User: The target is ribosome-binding factor A from an unclassified Helicobacter.

Target sequence: MQKNEIIKQKQEAFLQESLSLALASLSDIRINSLTITKVEVSRGKQDVKIYLDKLGIDNEREVLDALKRARNILKEYILNVTGWYAPPKLNFIIDDGLEAQNRLDEIFKQIHKDEKKD

Starting minibinder: NDEKSEAYLQYLYEYFDAAEDLLKSAKEKGYSKDLIDEIEEVIKALRRRIRLAKQRRRRQRLRRRLRRRGRGRRRRQ

Expert: All structures and binding changes here are computed by a prediction model, and none is measured.

User: I only have budget for mutants predicted to improve binding. Does Y15K qualify? The binder's Tyr15 lies against target Gln101, Leu104 and Asp105, hydrogen bonding to the aspartate.

Expert: It doesn't; predicted binding goes down. Lys15 still reaches Gln101 and Leu104 and forms a salt bridge with Asp105, but a flexible chain probably covers this patch less well than a ring. The starting design remains the parent sequence.

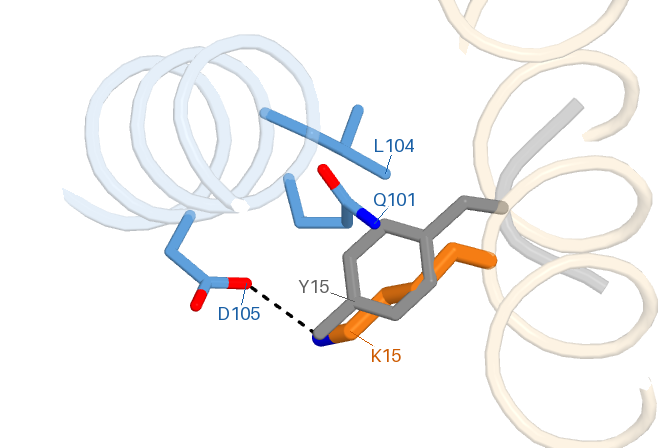
Y15K beside target Gln101, Leu104 and Asp105, with the old side chain gray, the new one orange and target residues blue. Only one of the repeated predictions is pictured each time, with dashes for its possible hydrogen bonds; the text counts only contacts that most of the models share.

User: Does L12Y/R59H make the modelled association less stable? Leu12 grazes target Gln101, and Arg59 hydrogen bonds to target Thr35.

Expert: Yes, the modelled association becomes less stable, so the pair is dropped. Tyr12 settles against Gln101, but His59 finds no lasting partner, and the binder's Tyr8 loses its hydrogen bond to the target's Gly97 backbone. Those losses may outweigh the contacts gained.

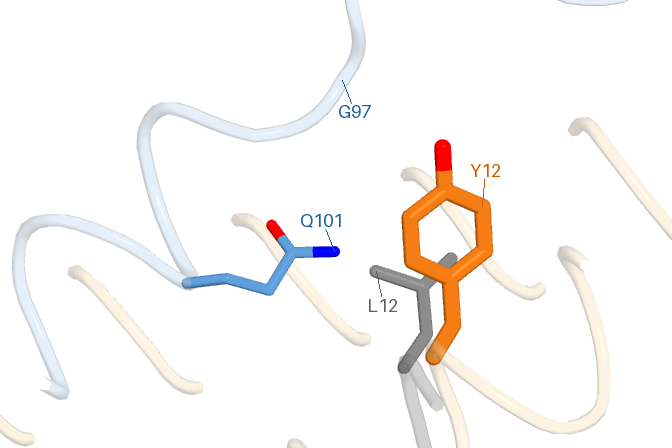
L12Y with target Gly97 and Gln101.

User: Is L12N/A45T/R49V predicted to bind less well than the parent sequence? Leu12 and Ala45 just brush target Gln101 and Ala100, respectively, while Arg49 rests on target Thr37 and pairs with Asp95.

Expert: Yes, less well in the prediction, and it is discarded. Asn12 hydrogen bonds to target Gln101 and the Asp96 backbone, Thr45 meets Ala100, and Val49 sits against Asp95 and Asp96. The binder's Arg48 takes over the Asp95 salt bridge, but it and Tyr8 lose their bonds to the target backbone. Loosening the hold on Thr37 may be part of the cost.

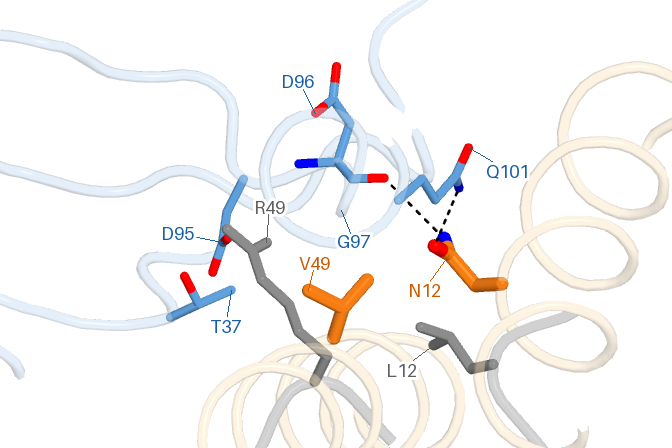
R49V and L12N with target Thr37, Asp95, Asp96, Gly97 and Gln101.

User: Does R48H/L52I improve predicted binding, or is it a liability? On the binder's second helix, Arg48 hydrogen bonds to the backbone of target Thr37, and Leu52 leans on that same strand residue.

Expert: It improves predicted binding and becomes the parent sequence. His48 and Ile52 preserve both contacts, and the binder's Arg49 gains a salt bridge to target Asp53. Histidine may make the backbone bond with less flexibility to lose, though the two substitutions can't be judged separately.

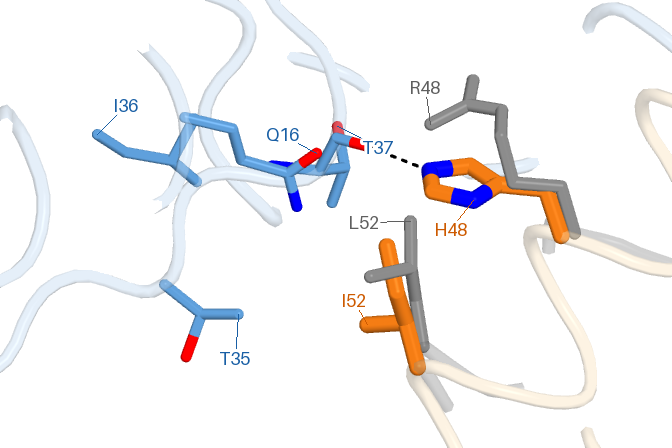
L52I and R48H with target Gln16, Thr35, Ile36 and Thr37.

User: Would Y15F/R49K make a better or a worse binder in the model? Tyr15 hydrogen bonds to target Asp105, and Arg49 contacts target Thr37 and Asp53.

Expert: A much worse one in the model, which can no longer place it reliably. Phenylalanine lacks the hydroxyl that bonds to Asp105, and lysine offers fewer hydrogen bonds than arginine, so either could contribute. Neither is kept.

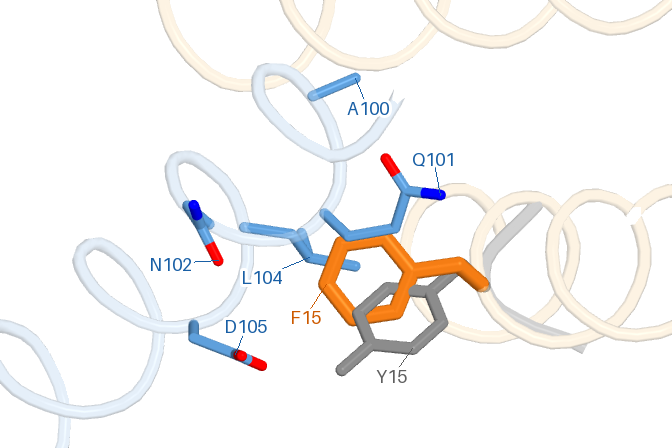
Y15F overlaid on the parent's pose, with target Ala100, Gln101, Asn102, Leu104 and Asp105.

User: Does Y11T earn a place in my budget? Tyr11, on the binder's first helix, has no consistent contact with the target.

Expert: It does; predicted binding goes up, and Thr11 joins the parent sequence. It makes no lasting target contact either, so the contacts don't explain the gain.

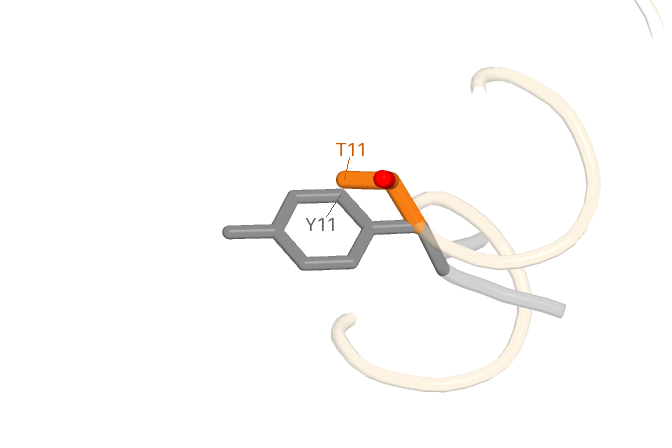
Y11T, with no target residue close enough to draw.

User: Is E38R expected to destabilize the association? Glu38, on the second helix, lies against target Ile107.

Expert: Yes, the association is expected to be far less stable, and no dependable binding arrangement emerges. The target's Arg103 is nearby, so swapping a negative charge for a positive one plausibly introduces repulsion. Glu38 stays.

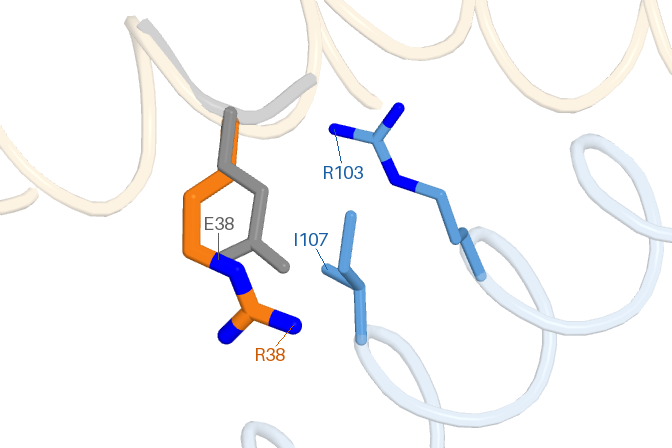
E38R overlaid on the parent's pose, with target Arg103 and Ile107.

User: Does Y15N/E38V/R56N bind less well than the parent sequence in the prediction? Tyr15 covers the target's Leu104 patch, Glu38 meets Ile107, and Arg56 lies along target Leu55 and hydrogen bonds to its backbone.

Expert: Yes, it is predicted to bind far less well, with its position on the target uncertain, and is rejected. Shortening all three side chains probably strips away too much contact, but the blame can't be divided.

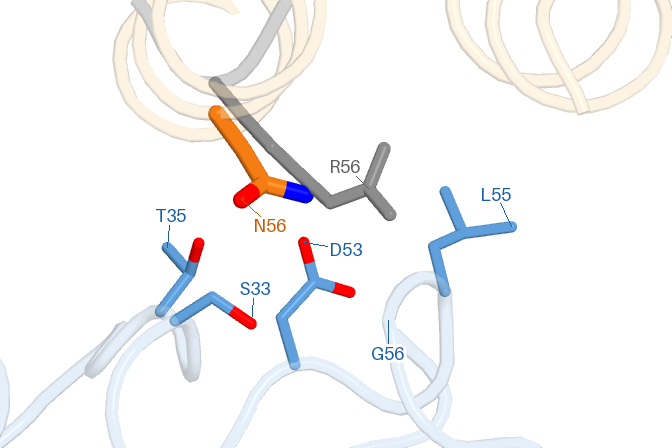
R56N overlaid on the parent's pose, with target Ser33, Thr35, Asp53, Leu55 and Gly56.

User: Is Y8R/R49F/R56V a predicted improvement or a liability? Tyr8 touches target Leu55 and Gly97, bonding to the glycine's backbone. Arg49 contacts target Thr37, Asp53 and Asp95, and Arg56 holds Leu55.

Expert: A predicted improvement, and the new parent sequence. Arg8 stays on Leu55 and takes up the salt bridge to Asp53. Phe49 lies across Thr37 and Gly97, Val56 meets target Thr35, and the binder's Lys4 now reaches Leu55. The substitutions may complement one another, with position 8 supplying the charge while position 49 supplies a broad nonpolar face.

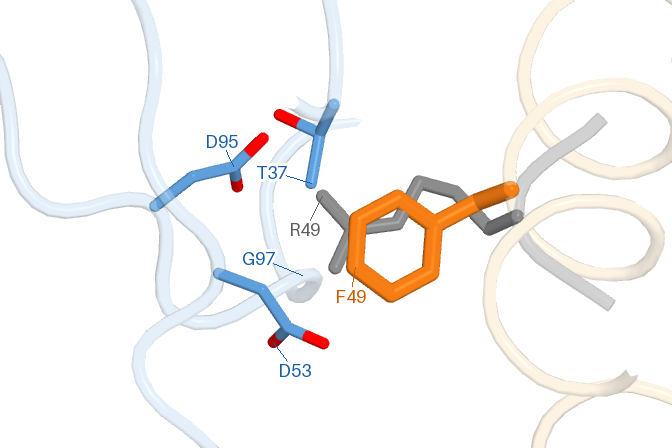
R49F with target Thr37, Asp53, Asp95 and Gly97.

User: Does K4R/L46V give a better or a worse predicted binder? Lys4 rests on target Leu55, and Leu46 on target Ala100.

Expert: A far worse predicted binder, with no trustworthy placement, so both residues stay. Valine is shorter and less suited to a helix than leucine and may leave a gap at Ala100, although Arg4 can't be ruled out.

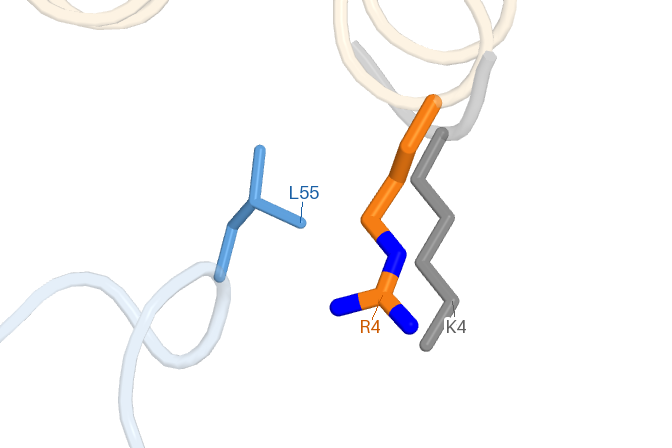
K4R overlaid on the parent's pose, with target Leu55.

User: Does Y31F qualify as a predicted gain? Tyr31, in the loop between the binder's helices, sits on target Ile111 and hydrogen bonds to Glu115.

Expert: It doesn't; predicted binding is about flat, and the parent sequence stands. Phe31 keeps the Ile111 contact, while both the hydrogen bond and the salt bridge from binder Lys29 to Glu115 disappear. Those polar links therefore seem to add little.

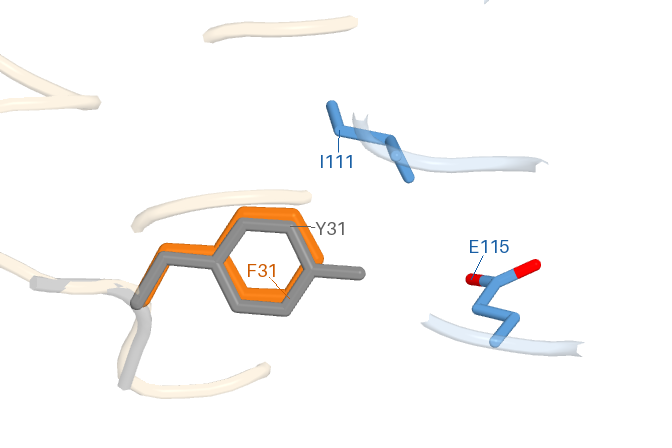
Y31F with target Ile111 and Glu115.

User: Does L35F/F49E make the computed complex less stable? Leu35 touches target Ile111, and Phe49 spans target Thr37 and Gly97.

Expert: Yes, the computed complex is much less stable, and the pair is dropped. Phe35 still meets Ile111, though binder Tyr31 loses its bond to Glu115. Glu49 gives up the ring's contacts for a hydrogen bond to the target's Ala100 backbone. Placing an acid near target Asp53 and Asp95 is a likely cost, but Phe35 may contribute too.

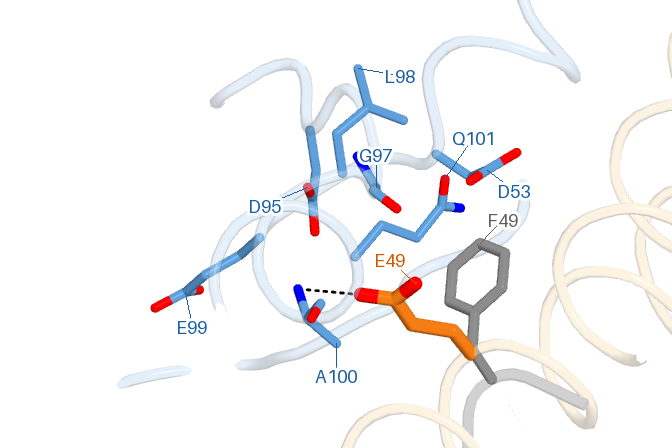
F49E with target Asp53, Asp95, Gly97, Leu98, Glu99, Ala100 and Gln101.

User: Is Y15W/E38I expected to bind less well than the parent sequence? Tyr15 contacts target Gln101, Leu104 and Asp105, and Glu38 contacts Ile107.

Expert: Yes, far less well in the prediction, and no convincing complex forms. Tryptophan may be too bulky and cannot reproduce the hydroxyl's bond, while isoleucine removes the charge near target Arg103. Neither is carried forward.

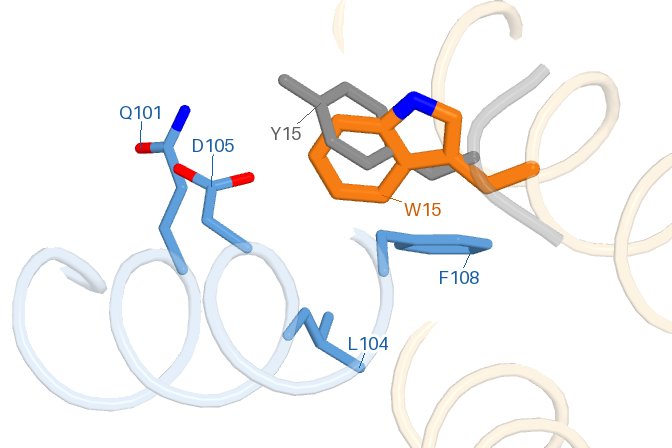
Y15W with target Gln101, Leu104, Asp105 and Phe108.

User: Does A19H/L22I/Y31F help modelled binding, or is it a liability? Ala19 faces target Leu104, Leu22 lies on Phe108 and Ile111, and Tyr31 contacts Ile111 and Glu115.

Expert: It's a large liability in the model, which finds no reliable fit, so it is set aside. Y31F alone is about neutral, which points toward the other two. Histidine may crowd Leu104, and isoleucine's branching may fit the hydrophobic surface poorly.

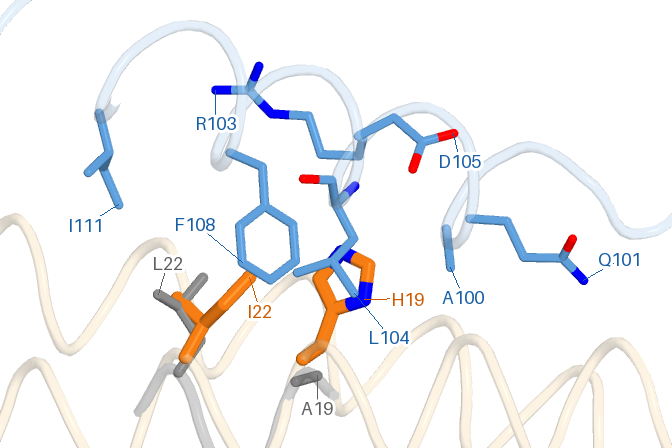
L22I and A19H overlaid on the parent's pose, with target Ala100, Gln101, Arg103, Leu104, Asp105, Phe108 and Ile111.

User: Is R8K/F49Q/V56I predicted to be a better or a worse binder? Arg8 contacts target Asp53 and Leu55, Phe49 covers Thr37 and Gly97, and Val56 touches Thr35.

Expert: It is predicted to be much worse and isn't kept. Lys8 loses the salt bridge and only skims Leu55, Gln49 hardly reaches Gly97, and Ile56 shifts to Asp53. Losing the charge pair and the ring together probably loosens this end of the interface.

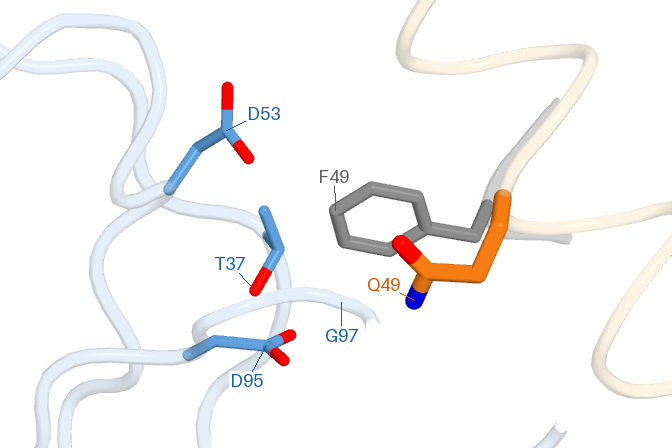
F49Q with target Thr37, Asp53, Asp95 and Gly97.

User: Would R8K/Y31H/R63M make the cut on predicted binding? Arg8 pairs with target Asp53, Tyr31 contacts Ile111 and Glu115, and Arg63 grazes target Ser33.

Expert: It wouldn't; predicted binding falls steeply, and the docking is uncertain. Both mutants carrying Lys8 fare badly, hinting that arginine's reach matters, though neither isolates it. The more polar His31 may also suit Ile111 poorly.

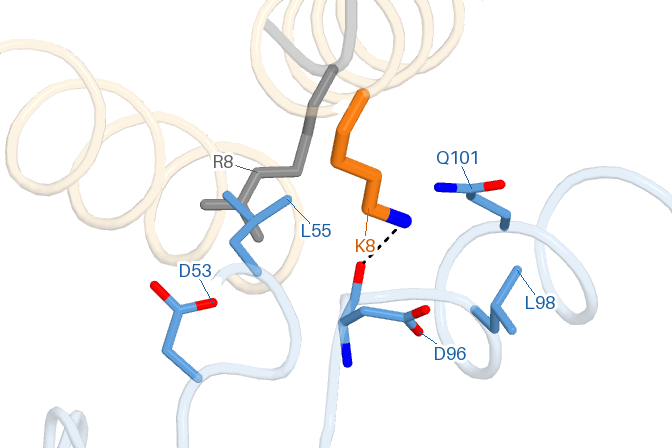
R8K with target Asp53, Leu55, Asp96, Leu98 and Gln101.

User: Does Y15M make the predicted association less stable? Tyr15 lies on target Gln101 and Leu104 and hydrogen bonds to Asp105.

Expert: Yes, the predicted association is far less stable, with no well-defined pose, so Tyr15 stays. Methionine is hydrophobic but offers neither a ring nor a good donor for Asp105. Together with the lysine result, this suggests the site needs both.

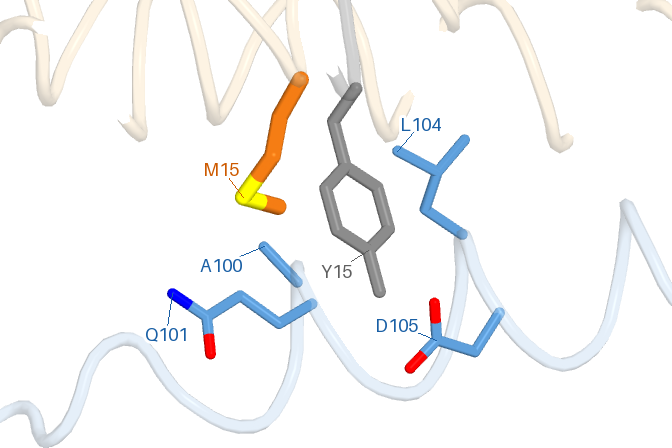
Y15M overlaid on the parent's pose, with target Ala100, Gln101, Leu104 and Asp105.

User: Does L62R bind less well than the parent sequence in the model? Leu62, on the second helix, has no lasting target contact.

Expert: No, it is modelled to bind about as well, and the parent sequence is unchanged. Arg62 also stays clear of the target, which probably explains the indifference.

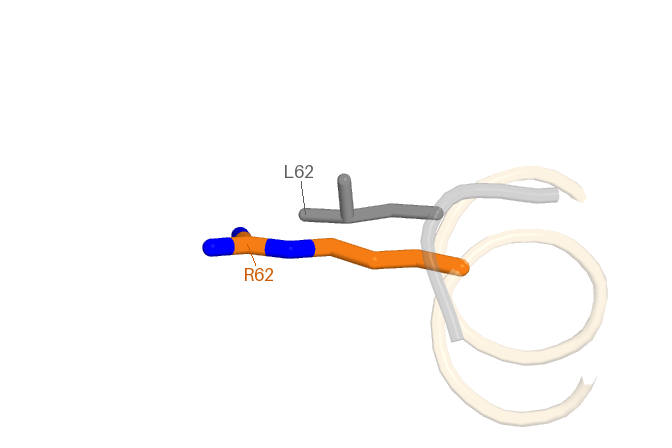
L62R, with no target residue near enough to show.

User: Which design is best overall, and what does this target want?

Expert: The best carries Y8R/Y11T/R48H/R49F/L52I/R56V. It is predicted to bind far better than the starting design, with a confidently modelled interface.

Its sequence: NDEKSEARLQTLYEYFDAAEDLLKSAKEKGYSKDLIDEIEEVIKALRHFIRIAKQVRRRQRLRRRLRRRGRGRRRRQ

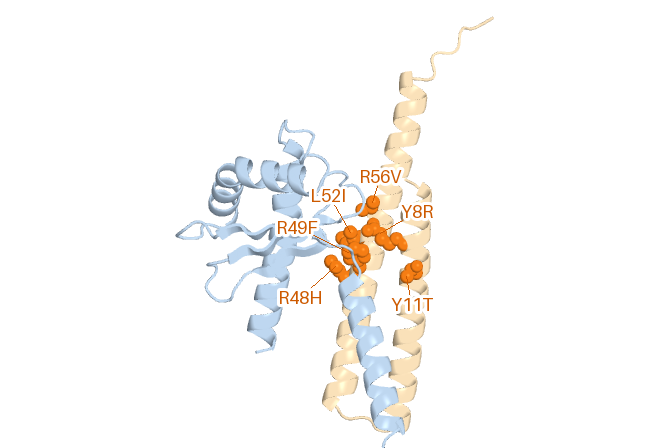
The whole final complex, with the target pale blue, the binder pale orange and side chains that differ from the start as orange spheres.

Along the target's helix, the predictions favor tyrosine at binder position 15, covering Leu104 and bonding to Asp105, and glutamate at 38, beside Ile107 and near Arg103. A small Ala19, nonpolar Leu22, Leu35, Ile39, Val42 and Leu46, and either tyrosine or phenylalanine at 31 cover the face from target Ala100 to Ile111, though most aren't tested individually.

At the target's strands and loops, they favor Arg8 against Asp53, Phe49 over Thr37 and Gly97, and Val56 on Thr35 as a set, alongside His48 bonding to the Thr37 backbone, paired with Ile52. Threonine is preferred to tyrosine at 11, for no evident reason.

The predictions argue most clearly against replacing Tyr15 or putting arginine at 38. Acidic or amide side chains at 49, lysine at 8, bulk at 19 and a shorter residue at 46 also look unfavorable, though only ever in combination with other substitutions.